# How an antibody Fv meets a TraR/DksA family regulator: a residue-level account

## The starting design and its pose

The target is a TraR/DksA family transcriptional regulator from Gammaproteobacteria, possibly a single domain of it. The binder is an antibody Fv with a heavy and a light chain. Every complex described here is a computed model, and every verdict on binding is inferred from such models, not measured at the bench. Residues are numbered sequentially along each chain.

Target sequence: MNANDTIREQLQSLAAELQHRLERISAHERHEEGPPSQDFAEQATERENDDVIGALAVDTRHQLGLVRKALERLDAGEYGLCVECGEPIAPARLAALPWAQLCVKCAAQREKR

Starting design: VH: EVQLVESGGGLVQPGGSLRLSCAASGFPFEDYAMSWVRQAPGKGLEWVSVIIDESSPDYADSVKGRFTISRHNSKNTLYLQMNSLRAEDTAVYYCARIDFSDSVWGQGTTVTVSS VL: DIVMTQSPSFLSASVGDRVTITCRASQGISILTLAWYQQKPGKAPKLLIYATARLQSGVPSRFSGSGSGTEFTLTISSLQPEDFATYYCQQIDSEARLTFGQGTKLEIK

Modelled complex:
Amino acid sequence: MNANDTIREQLQSLAAELQHRLERISAHERHEEGPPSQDFAEQATERENDDVIGALAVDTRHQLGLVRKALERLDAGEYGLCVECGEPIAPARLAALPWAQLCVKCAAQREKR
Amino acid sequence: EVQLVESGGGLVQPGGSLRLSCAASGFPFEDYAMSWVRQAPGKGLEWVSVIIDESSPDYADSVKGRFTISRHNSKNTLYLQMNSLRAEDTAVYYCARIDFSDSVWGQGTTVTVSS
Amino acid sequence: DIVMTQSPSFLSASVGDRVTITCRASQGISILTLAWYQQKPGKAPKLLIYATARLQSGVPSRFSGSGSGTEFTLTISSLQPEDFATYYCQQIDSEARLTFGQGTKLEIK
């Protein structure tokens, strides 16, 4: 099994887990486990929980997007190339951050902005 | 199979220097980022430095300008040159390969900075 | 520069107890980059959980992780004698820099 096959399997497993997590979060957002409380204090607490779960869904969706993009790039033969400058991304960087789209130099430039 | 072995620790006076080495085996060393992580007596873990493949080093603010990380890929060896040592640099220094889904650590080498 | 703050710093518990340790980041971090480590005295740290909730190979299922944004938790559902150790959260940023929490020492009692 070559390095890209190993990375692909890791990313595929991760995408499946994130998708599952997102589906559970989405079911909770729709209050599929019960109607909202009638008590005002409980409703305030439920809105705070709903806000946290909304942020969790946004974050999970974003991370799933990064992972799926990496898989698309693997399929296209573009994995390991910086999307800004086109230079190779160091294998050591991809071992630490498999979803990285930028080389170290371009990532540092992006952080300054 | 996968192993990291640190060496070069010891007792040194403030202002002194030491060079730590880490011998790696059992994996394609050049394909991995390598880090130094230290732990002062009775304290928590503190990241010191990382070197991504080739010449992309980075450092914690507390050691920047005093410490230099380097690697010799054909010898499977990571180095940490520590200059201008201070009492607060006293710690066990770990060599580590820290990846997305795995980590490999050495057993550490002890650096003591004391008069 | 991200600061990771764990709570509590010390925890005393008995075998069989359920334990929760919290890690708070000074700014939002990716769930993909958050890990938990276990360290016993005189030993190097051992990776337990990566990507917030994924158990490393060989780690018992009583360990679990959750969280997002700035707040993450490690839970041990039923403490065993071998679980008394110090636990660290850790994150890796986009430049491959690491940050550890200050640690939570879990003591038997």
């Amino acid at each position: 099994m070559n390095a890209n096959d190993t990375i692909r399997e890791q990313l595929q497993s991760l995408a499946a887990e994130l998708q599952h997590r997102l589906e559970r979060i989405s079911a909770h957002e729709r209050h599929e486990e019960g109607p909202p409380s009638q008590d005002f204090a409980e409703q305030a607490t439920e809105r705070e929980n709903d806000d946290v779960i909304g942020a969790l869904a946004v974050d999970t969706r974003h991370q799933l997007g990064l992972v799926r993009k990496a898989l698309e790039r693997l399929d296209a033969g573009e994995y390991g190339l910086c999307v800004e400058c086109g230079e190779p991304i160091a294998p050591a960087r991809l071992a630490a951050l498999p979803w990285a789209q930028l080389c170290v130099k371009c990532a540092a430039q992006r952080e300054k902005r | 199979e996968v192993q990291l072995v640190e060496s070069g620790g010891g007792l040194v006076q403030p202002g002194g220097s030491l060079r730590l080495s880490c011998a790696a085996s059992g994996f394609p060393f050049e394909d991995y980022a390598m880090s130094w992580v230290r732990q002062a007596p009775g304290k928590g873990l503190e990241w010191v430095s990382v070197i991504i493949d080739e010449s992309s080093p980075d450092y914690a603010d507390s050691v920047k300008g005093r410490f230099t990380i380097s690697r010799h890929n054909s010898k499977n060896t990571l180095y940490l040159q520590m200059n201008s040592l201070r009492a607060e640099d006293t710690a066990v220094y770990y060599c580590a390969r820290i990846d997305f889904s795995d980590s490999v650590w050495g057993q550490g080498t002890t650096v003591t900075v004391s008069s | 520069d991200i600061v990771m703050t764990q709570s509590p710093s010390f925890l005393s518990a008995s075998v069989g107890d359920r334990v929760t340790i919290t890690c708070r980041a000074s700014q939002g971090i990716s769930i993909l980059t958050l890990a938990w480590y276990q360290q016993k005295p005189g030993k190097a740290p051992k990776l337990l959980i990566y990507a917030t909730a994924r158990l490393q190979s060989g780690v018992p299922s009583r360990f679990s992780g959750s969280g997002s944004g700035t707040e993450f938790t490690l839970t041990i559902s039923s403490l065993q004698p071998e679980d008394f150790a110090t636990y660290y959260c850790q994150q890796i940023d986009s430049e491959a820099r690491l940050t550890f929490g200050q640690g939570t020492k879990l003591e038997i009692k």

In the starting pose, the light chain covers two helical stretches of the target. Light Arg54 packs on Leu14 and Glu17, hydrogen-bonds to Ser13 and forms a salt bridge with Glu17. Light Leu32 packs on Leu14, Gln63 and Trp99, and light Ser30 hydrogen-bonds to Gln63. The heavy chain covers the segment around Ala92 to Trp99: heavy Phe100 packs on Leu14, Pro98 and Trp99, while heavy Tyr32 packs on Ala95. Light Glu95 lies close to target Glu111, a pairing of like charges.

## Heavy CDR1 and light CDR3

The first mutant combines heavy D31L with light S94Y, E95D and A96F. It is predicted to destabilize the complex severely, so the starting design remains the best design so far. Heavy Asp31 and light Ser94 had made backbone hydrogen bonds to target Ala92 and Arg93, but the mutant's model is too uncertain to show what replaces them. Light E95D keeps the negative charge near target Glu111, so it probably brings no electrostatic relief.

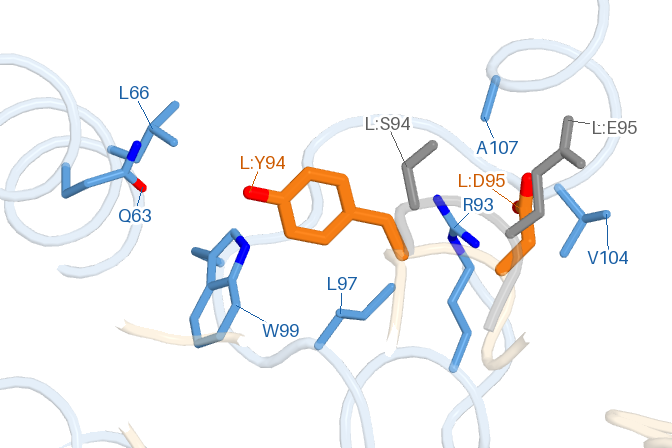
Light S94Y and E95D, laid onto the earlier design's pose, with the old side chains gray, the new ones orange and target residues including Arg93, Leu97 and Ala107 blue. The close-ups each come from a single predicted structure, whose polar contacts are dashed; the text follows the consensus of the predictions, so the two can differ.

## Light CDR1 and CDR2

Next come four light-chain substitutions: S30A, I31T, L32P and T52G. Predicted binding is far weaker, and none is kept. Light Ser30 loses the side chain that hydrogen-bonded to target Gln63, and light Leu32 gives up a large hydrophobic group that packed on Leu14, Gln63 and Trp99. The new interface is not modelled reliably. Proline's rigid backbone may disturb the loop, though the four effects cannot be separated.

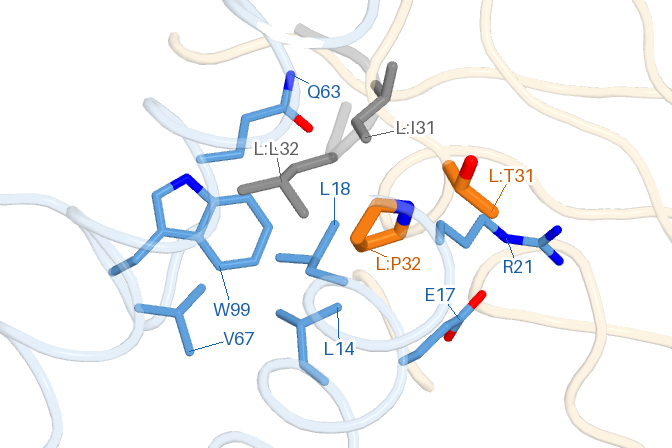
Light L32P and I31T, with target residues including Leu14, Gln63 and Trp99.

The following mutant pairs light S30V with light R54G. Its predicted affinity is lower, and the best design so far stands. Valine cannot make the side-chain hydrogen bond that serine made to target Gln63, and glycine has no side chain to replace arginine's contacts with Ser13, Leu14 and Glu17. Those losses plausibly contribute, but the model gives no dependable view of the new contacts.

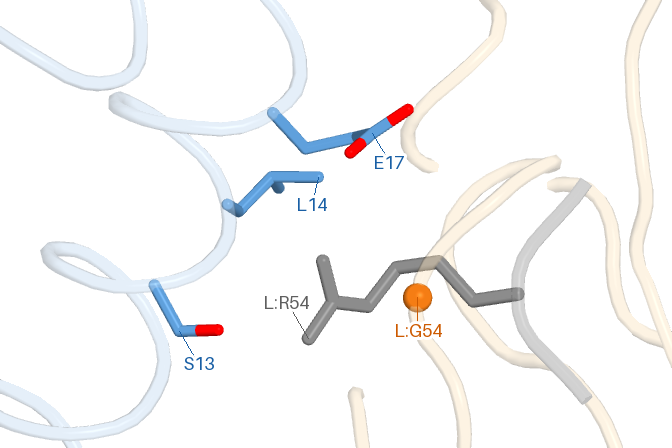
Light R54G, with target Ser13, Leu14 and Glu17.

## Heavy CDR3 and light CDR2

Heavy F100N and light R54M are tried together. Predicted binding is essentially unchanged, and the pair is not carried forward. Heavy Asn100 still packs on target Pro98 and Trp99 but loses Leu14 and the backbone hydrogen bond to Ala95. Light Met54 packs on Ser13 and Glu17 without arginine's salt bridge. Light Ile31 also gains packing on target Arg21, which may help offset the losses.

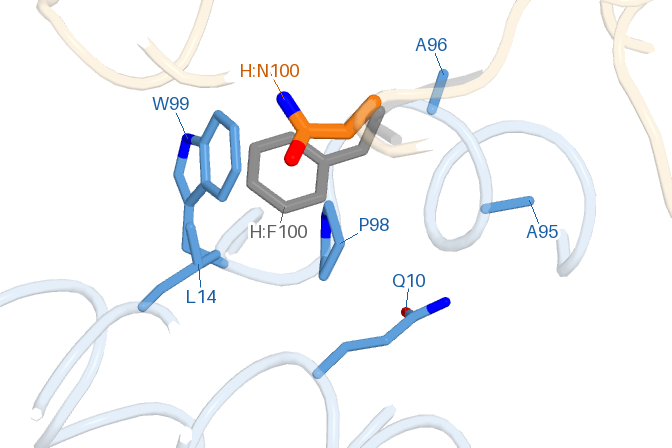
Heavy F100N, with target residues including Leu14, Pro98 and Trp99.

Heavy F100E is then combined with light I92L. The mutant is predicted to be much less stable as a complex, and it is set aside. Heavy Phe100 had packed on Leu14, Pro98 and Trp99, and light Ile92 on target Leu97; neither replacement is placed with confidence. A charged glutamate probably suits that largely nonpolar patch poorly, although the light-chain change may also matter.

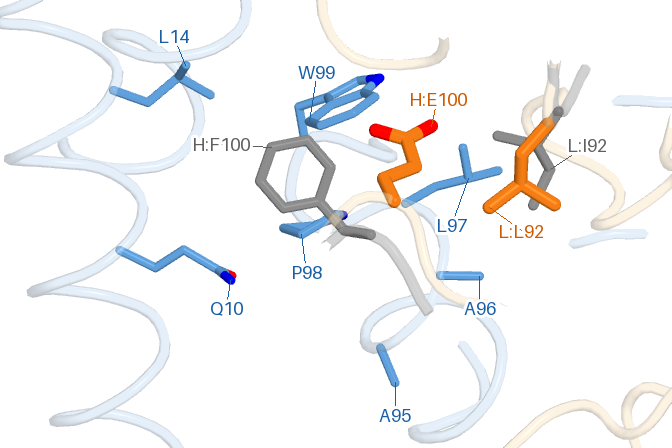
Heavy F100E and light I92L, laid onto the earlier design's pose, with target residues including Leu14, Leu97 and Trp99.

Light R54F is tested alone. Predicted affinity barely moves, so arginine stays. The aromatic ring packs on target Ser13, Leu14 and Glu17, covering the same residues without the salt bridge or the hydrogen bond. Its bulk likely compensates for the lost polar contacts.

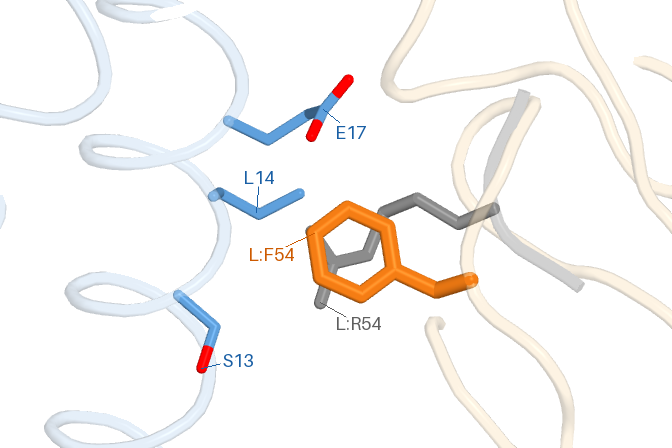
Light R54F, with target Ser13, Leu14 and Glu17.

## The two CDR1 loops

Heavy A33Y and light I31W introduce two large aromatic side chains. Predicted binding is much weaker, and both are dropped. Heavy Ala33 had only slight contact with target Ala92, whereas light Ile31 packed on Leu18 and Gln63. The model cannot settle where the new side chains go. Crowding is a reasonable suspicion, but the contacts do not establish it or say which substitution matters more.

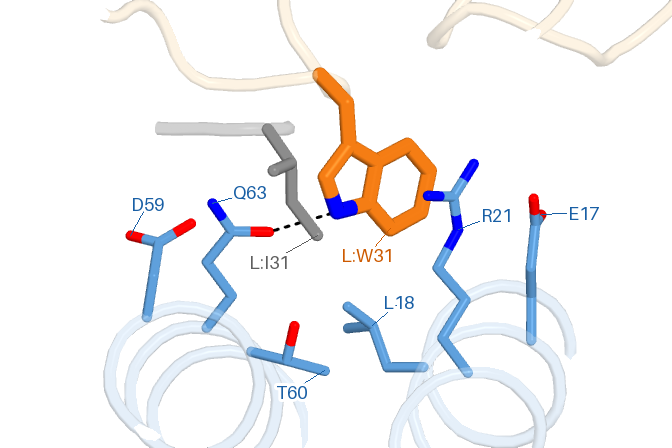
Light I31W, with target residues including Leu18, Arg21 and Gln63.

## Light CDR2 and CDR3, near Glu17 and Glu111

Light A53S and light E95L come next. The mutant is predicted to stabilize the complex greatly, and it becomes the best design so far. Light Ser53 gains a hydrogen bond to target Glu17, and light Leu95 packs on Ala107, Ala108 and Glu111 where glutamate had faced Glu111 with the same charge. Exchanging that repulsion for nonpolar packing is a likely contributor, but the two substitutions are not tested apart.

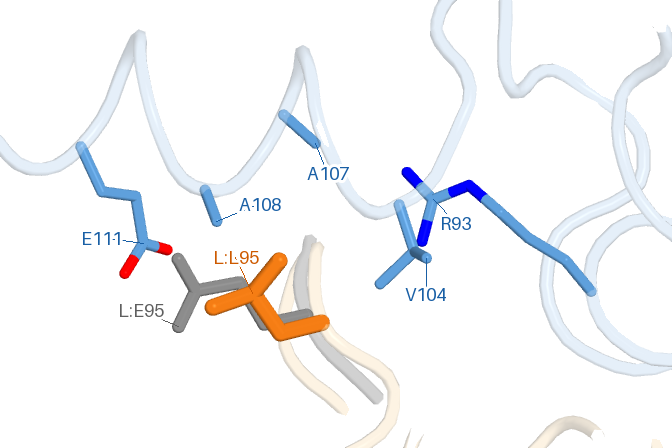
Light E95L, with target residues including Ala107, Ala108 and Glu111.

To that design is added a single substitution, light A96L. Predicted binding is stronger, and leucine is kept. Alanine had only grazed target Leu97; leucine packs on Arg93, Ala96 and Leu97. The larger hydrophobic surface probably outweighs what is lost elsewhere, including heavy Asp31's backbone hydrogen bond to Ala92.

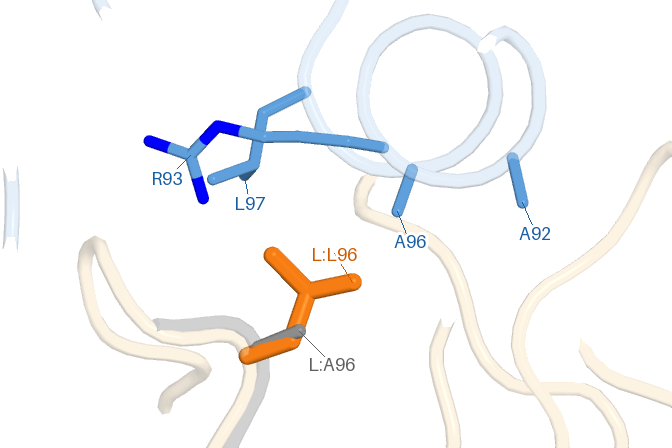
Light A96L, with target Ala92, Arg93, Ala96 and Leu97.

Light S53Y and light D93I are then combined. The result is a lower predicted affinity, and the best design so far keeps Ser53 and Asp93. Light Tyr53 packs on Glu17 and Arg21 but loses serine's hydrogen bond to Glu17. Light Ile93 removes a negative charge near target Glu111, yet the salt bridge between light Arg97 and Glu111 also disappears. That lost charge pairing may explain part of the decline.

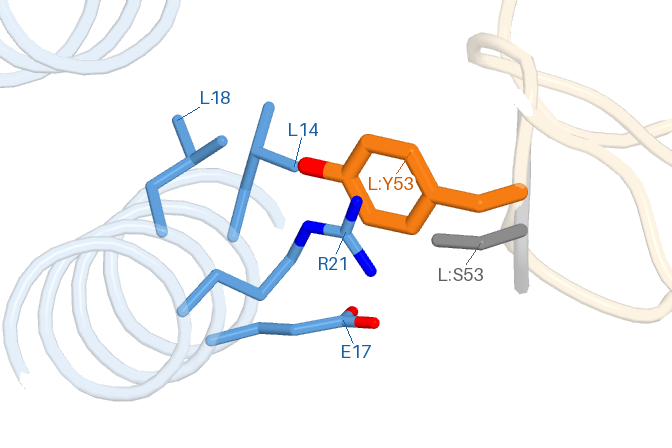
Light S53Y, with target Leu14, Glu17, Leu18 and Arg21.

## The centre of the interface

Heavy Y32F removes only a hydroxyl group. Predicted binding stays about the same, and tyrosine is retained for now. Both side chains pack on target Ala95, which suggests that the aromatic ring matters here more than the hydroxyl.

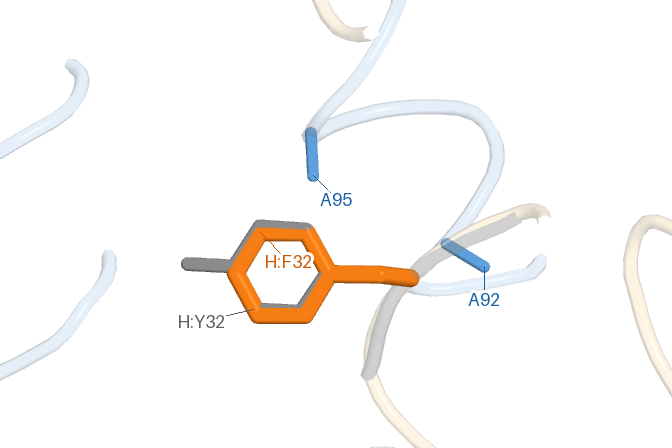
Heavy Y32F, with target Ala92 and Ala95.

Light L32I is paired with light L96N. The complex is predicted to be about as stable as before, and neither substitution is adopted. Light Ile32 keeps the packing on Leu14, Gln63 and Trp99, as expected for a side chain of similar size and polarity. Light Asn96 gains a hydrogen bond to target Arg93 but no longer packs on Ala96 or Leu97.

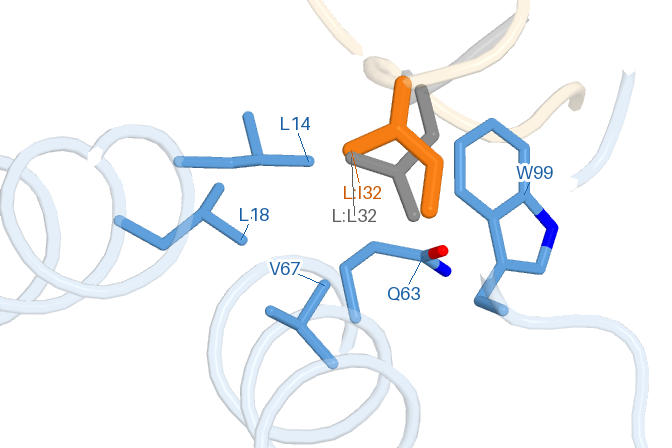
Light L32I, with target residues including Leu14, Gln63 and Trp99.

Heavy S101N and light L32G follow. Predicted affinity is lower, and the mutant is rejected. Heavy Ser101 loses its hydrogen bond to target Gln10, while light Gly32 abandons the packing on Leu14, Gln63 and Trp99. Losing leucine's hydrophobic bulk is a plausible cause, but the whole pose shifts, so individual contacts are hard to compare.

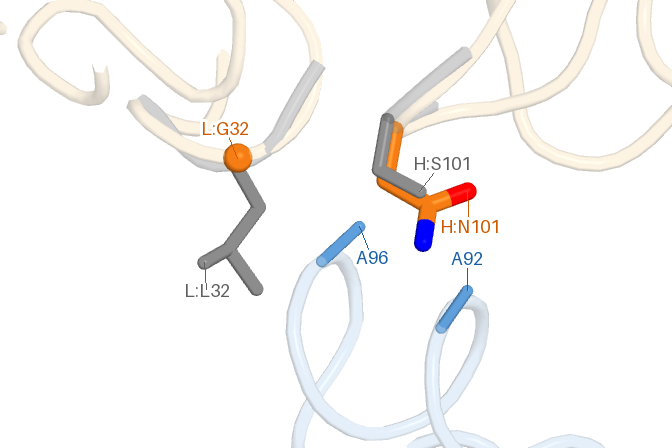
Light L32G and heavy S101N, with the old binder laid onto the new pose and target Ala92 and Ala96 drawn.

Four substitutions now arrive together: heavy Y32F and F100L, with light I31E and R54M. The mutant is predicted to bind more strongly, and all four are carried forward. Light Glu31 forms a salt bridge with target Arg21 and a hydrogen bond to Thr60, while packing on Leu18, Thr60 and Gln63. Heavy Phe32 still packs on Ala95. Heavy Leu100 keeps Pro98 and Trp99 but loses Leu14, and light Met54 gives up arginine's salt bridge with Glu17. The new charge pair at Arg21 may favor binding, though no single change can claim the gain.

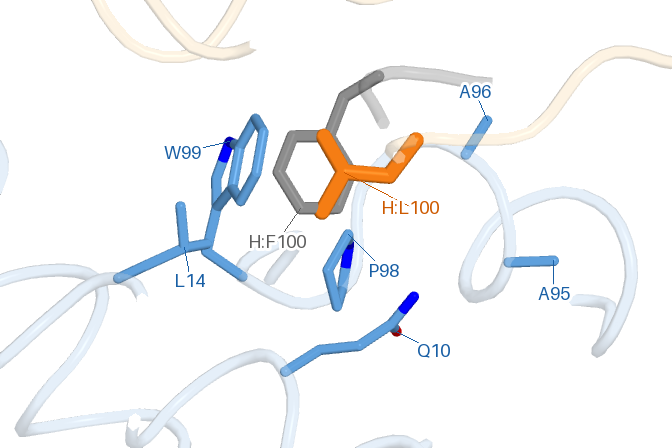
Heavy F100L, with target residues including Leu14, Ala95, Pro98 and Trp99.

## The edges of the two chains

Light Q27R lies outside the steady contacts. Predicted binding is nearly unchanged, and glutamine stays. Neither side chain holds a lasting contact with the target, which fits the flat result, even though light Thr33 loses its packing on Trp99.

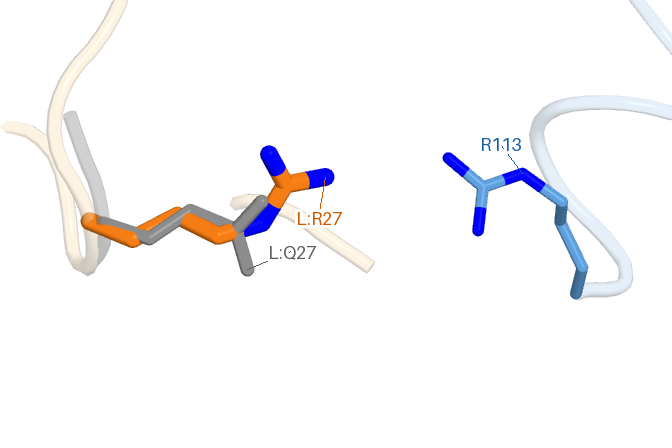
Light Q27R, with target Arg113.

Heavy I52L also leaves predicted affinity about where it was, and isoleucine remains. Leucine adds packing on target Ala90 and Ala92 to that on Arg93 and Val104, but light Leu96 loses its packing on Arg93. The two side chains are similar in size and equally nonpolar, so a small effect is unsurprising.

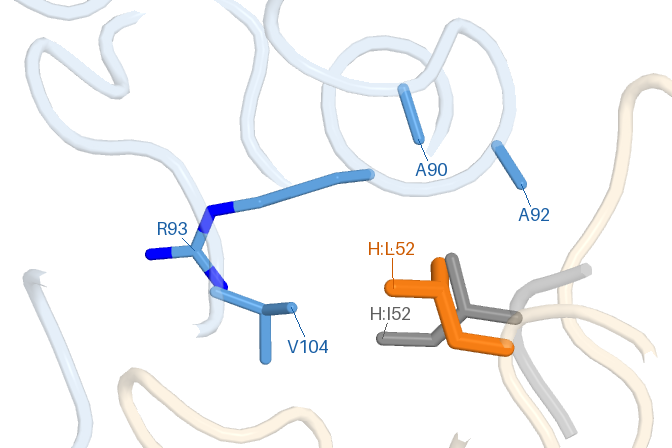
Heavy I52L, with target Ala90, Ala92, Arg93 and Val104.

Finally, heavy F32P is joined to light S94G. The mutant is predicted to destabilize the complex, and both substitutions are discarded. Heavy Pro32 loses phenylalanine's packing on target Ala95. Light Gly94 keeps the backbone hydrogen bond to Arg93 but has no side chain to maintain the one to Glu111. Both losses may contribute.

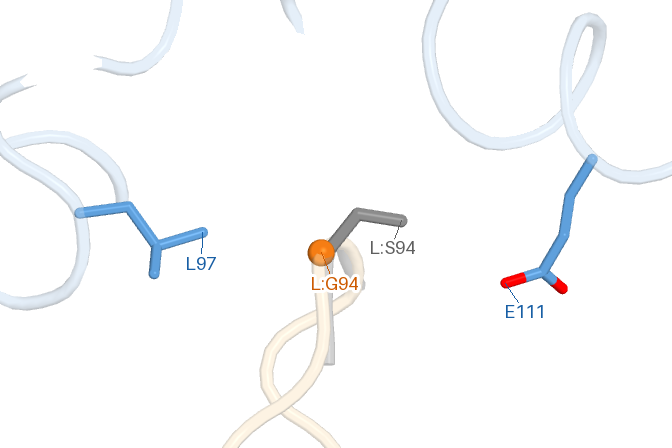
Light S94G, with target Leu97 and Glu111.

The best design overall is therefore the mutant carrying heavy Y32F and F100L with light I31E, A53S, R54M, E95L and A96L. Its predicted binding is far stronger than that of the starting design.

Final design: VH: EVQLVESGGGLVQPGGSLRLSCAASGFPFEDFAMSWVRQAPGKGLEWVSVIIDESSPDYADSVKGRFTISRHNSKNTLYLQMNSLRAEDTAVYYCARIDLSDSVWGQGTTVTVSS VL: DIVMTQSPSFLSASVGDRVTITCRASQGISELTLAWYQQKPGKAPKLLIYATSMLQSGVPSRFSGSGSGTEFTLTISSLQPEDFATYYCQQIDSLLRLTFGQGTKLEIK

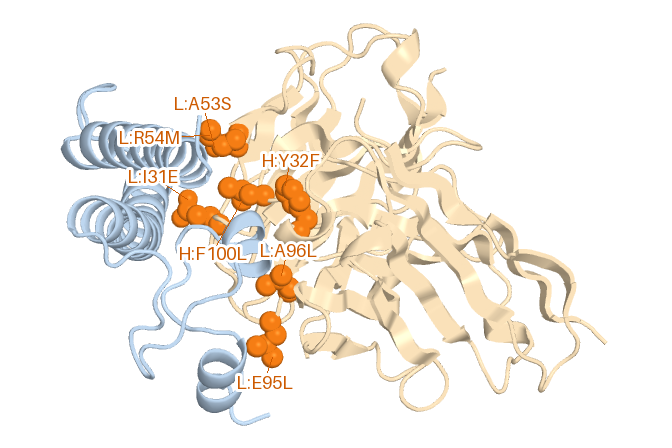
The whole final complex, with the target pale blue, the binder pale orange and the side chains that differ from the start shown as orange spheres.

## What this target wants from a binder

The predictions favor a light chain that carries much of the interface. The clearest single lesson is at light 96, where leucine improves on alanine by packing on Arg93, Ala96 and Leu97. Beside it, light 95 appears to want a nonpolar side chain against Ala107 and Ala108 rather than an acid facing Glu111, although leucine arrived there together with light Ser53.

Light 32 favors leucine or isoleucine over Leu14, Gln63 and Trp99; glycine and proline appear only in weaker mutants. Light 31 can use glutamate to reach Arg21 and Thr60, again with the caveat of a combined test. Light 54 tolerates arginine, methionine or phenylalanine, so filling space there seems to matter more than charge. Small polar serines suit light 30, near Gln63, and light 53, near Glu17.

On the heavy chain, an aromatic ring at 32 suits Ala95, and a nonpolar side chain at 52 suits Arg93 and Val104. Position 100 accepts phenylalanine or leucine beside Pro98 and Trp99, and asparagine is tolerated in one pair. Glutamate there is best avoided, as are an added acid near Glu111 and the loss of side chains that fill the centre, though most of these warnings come from substitutions tested together.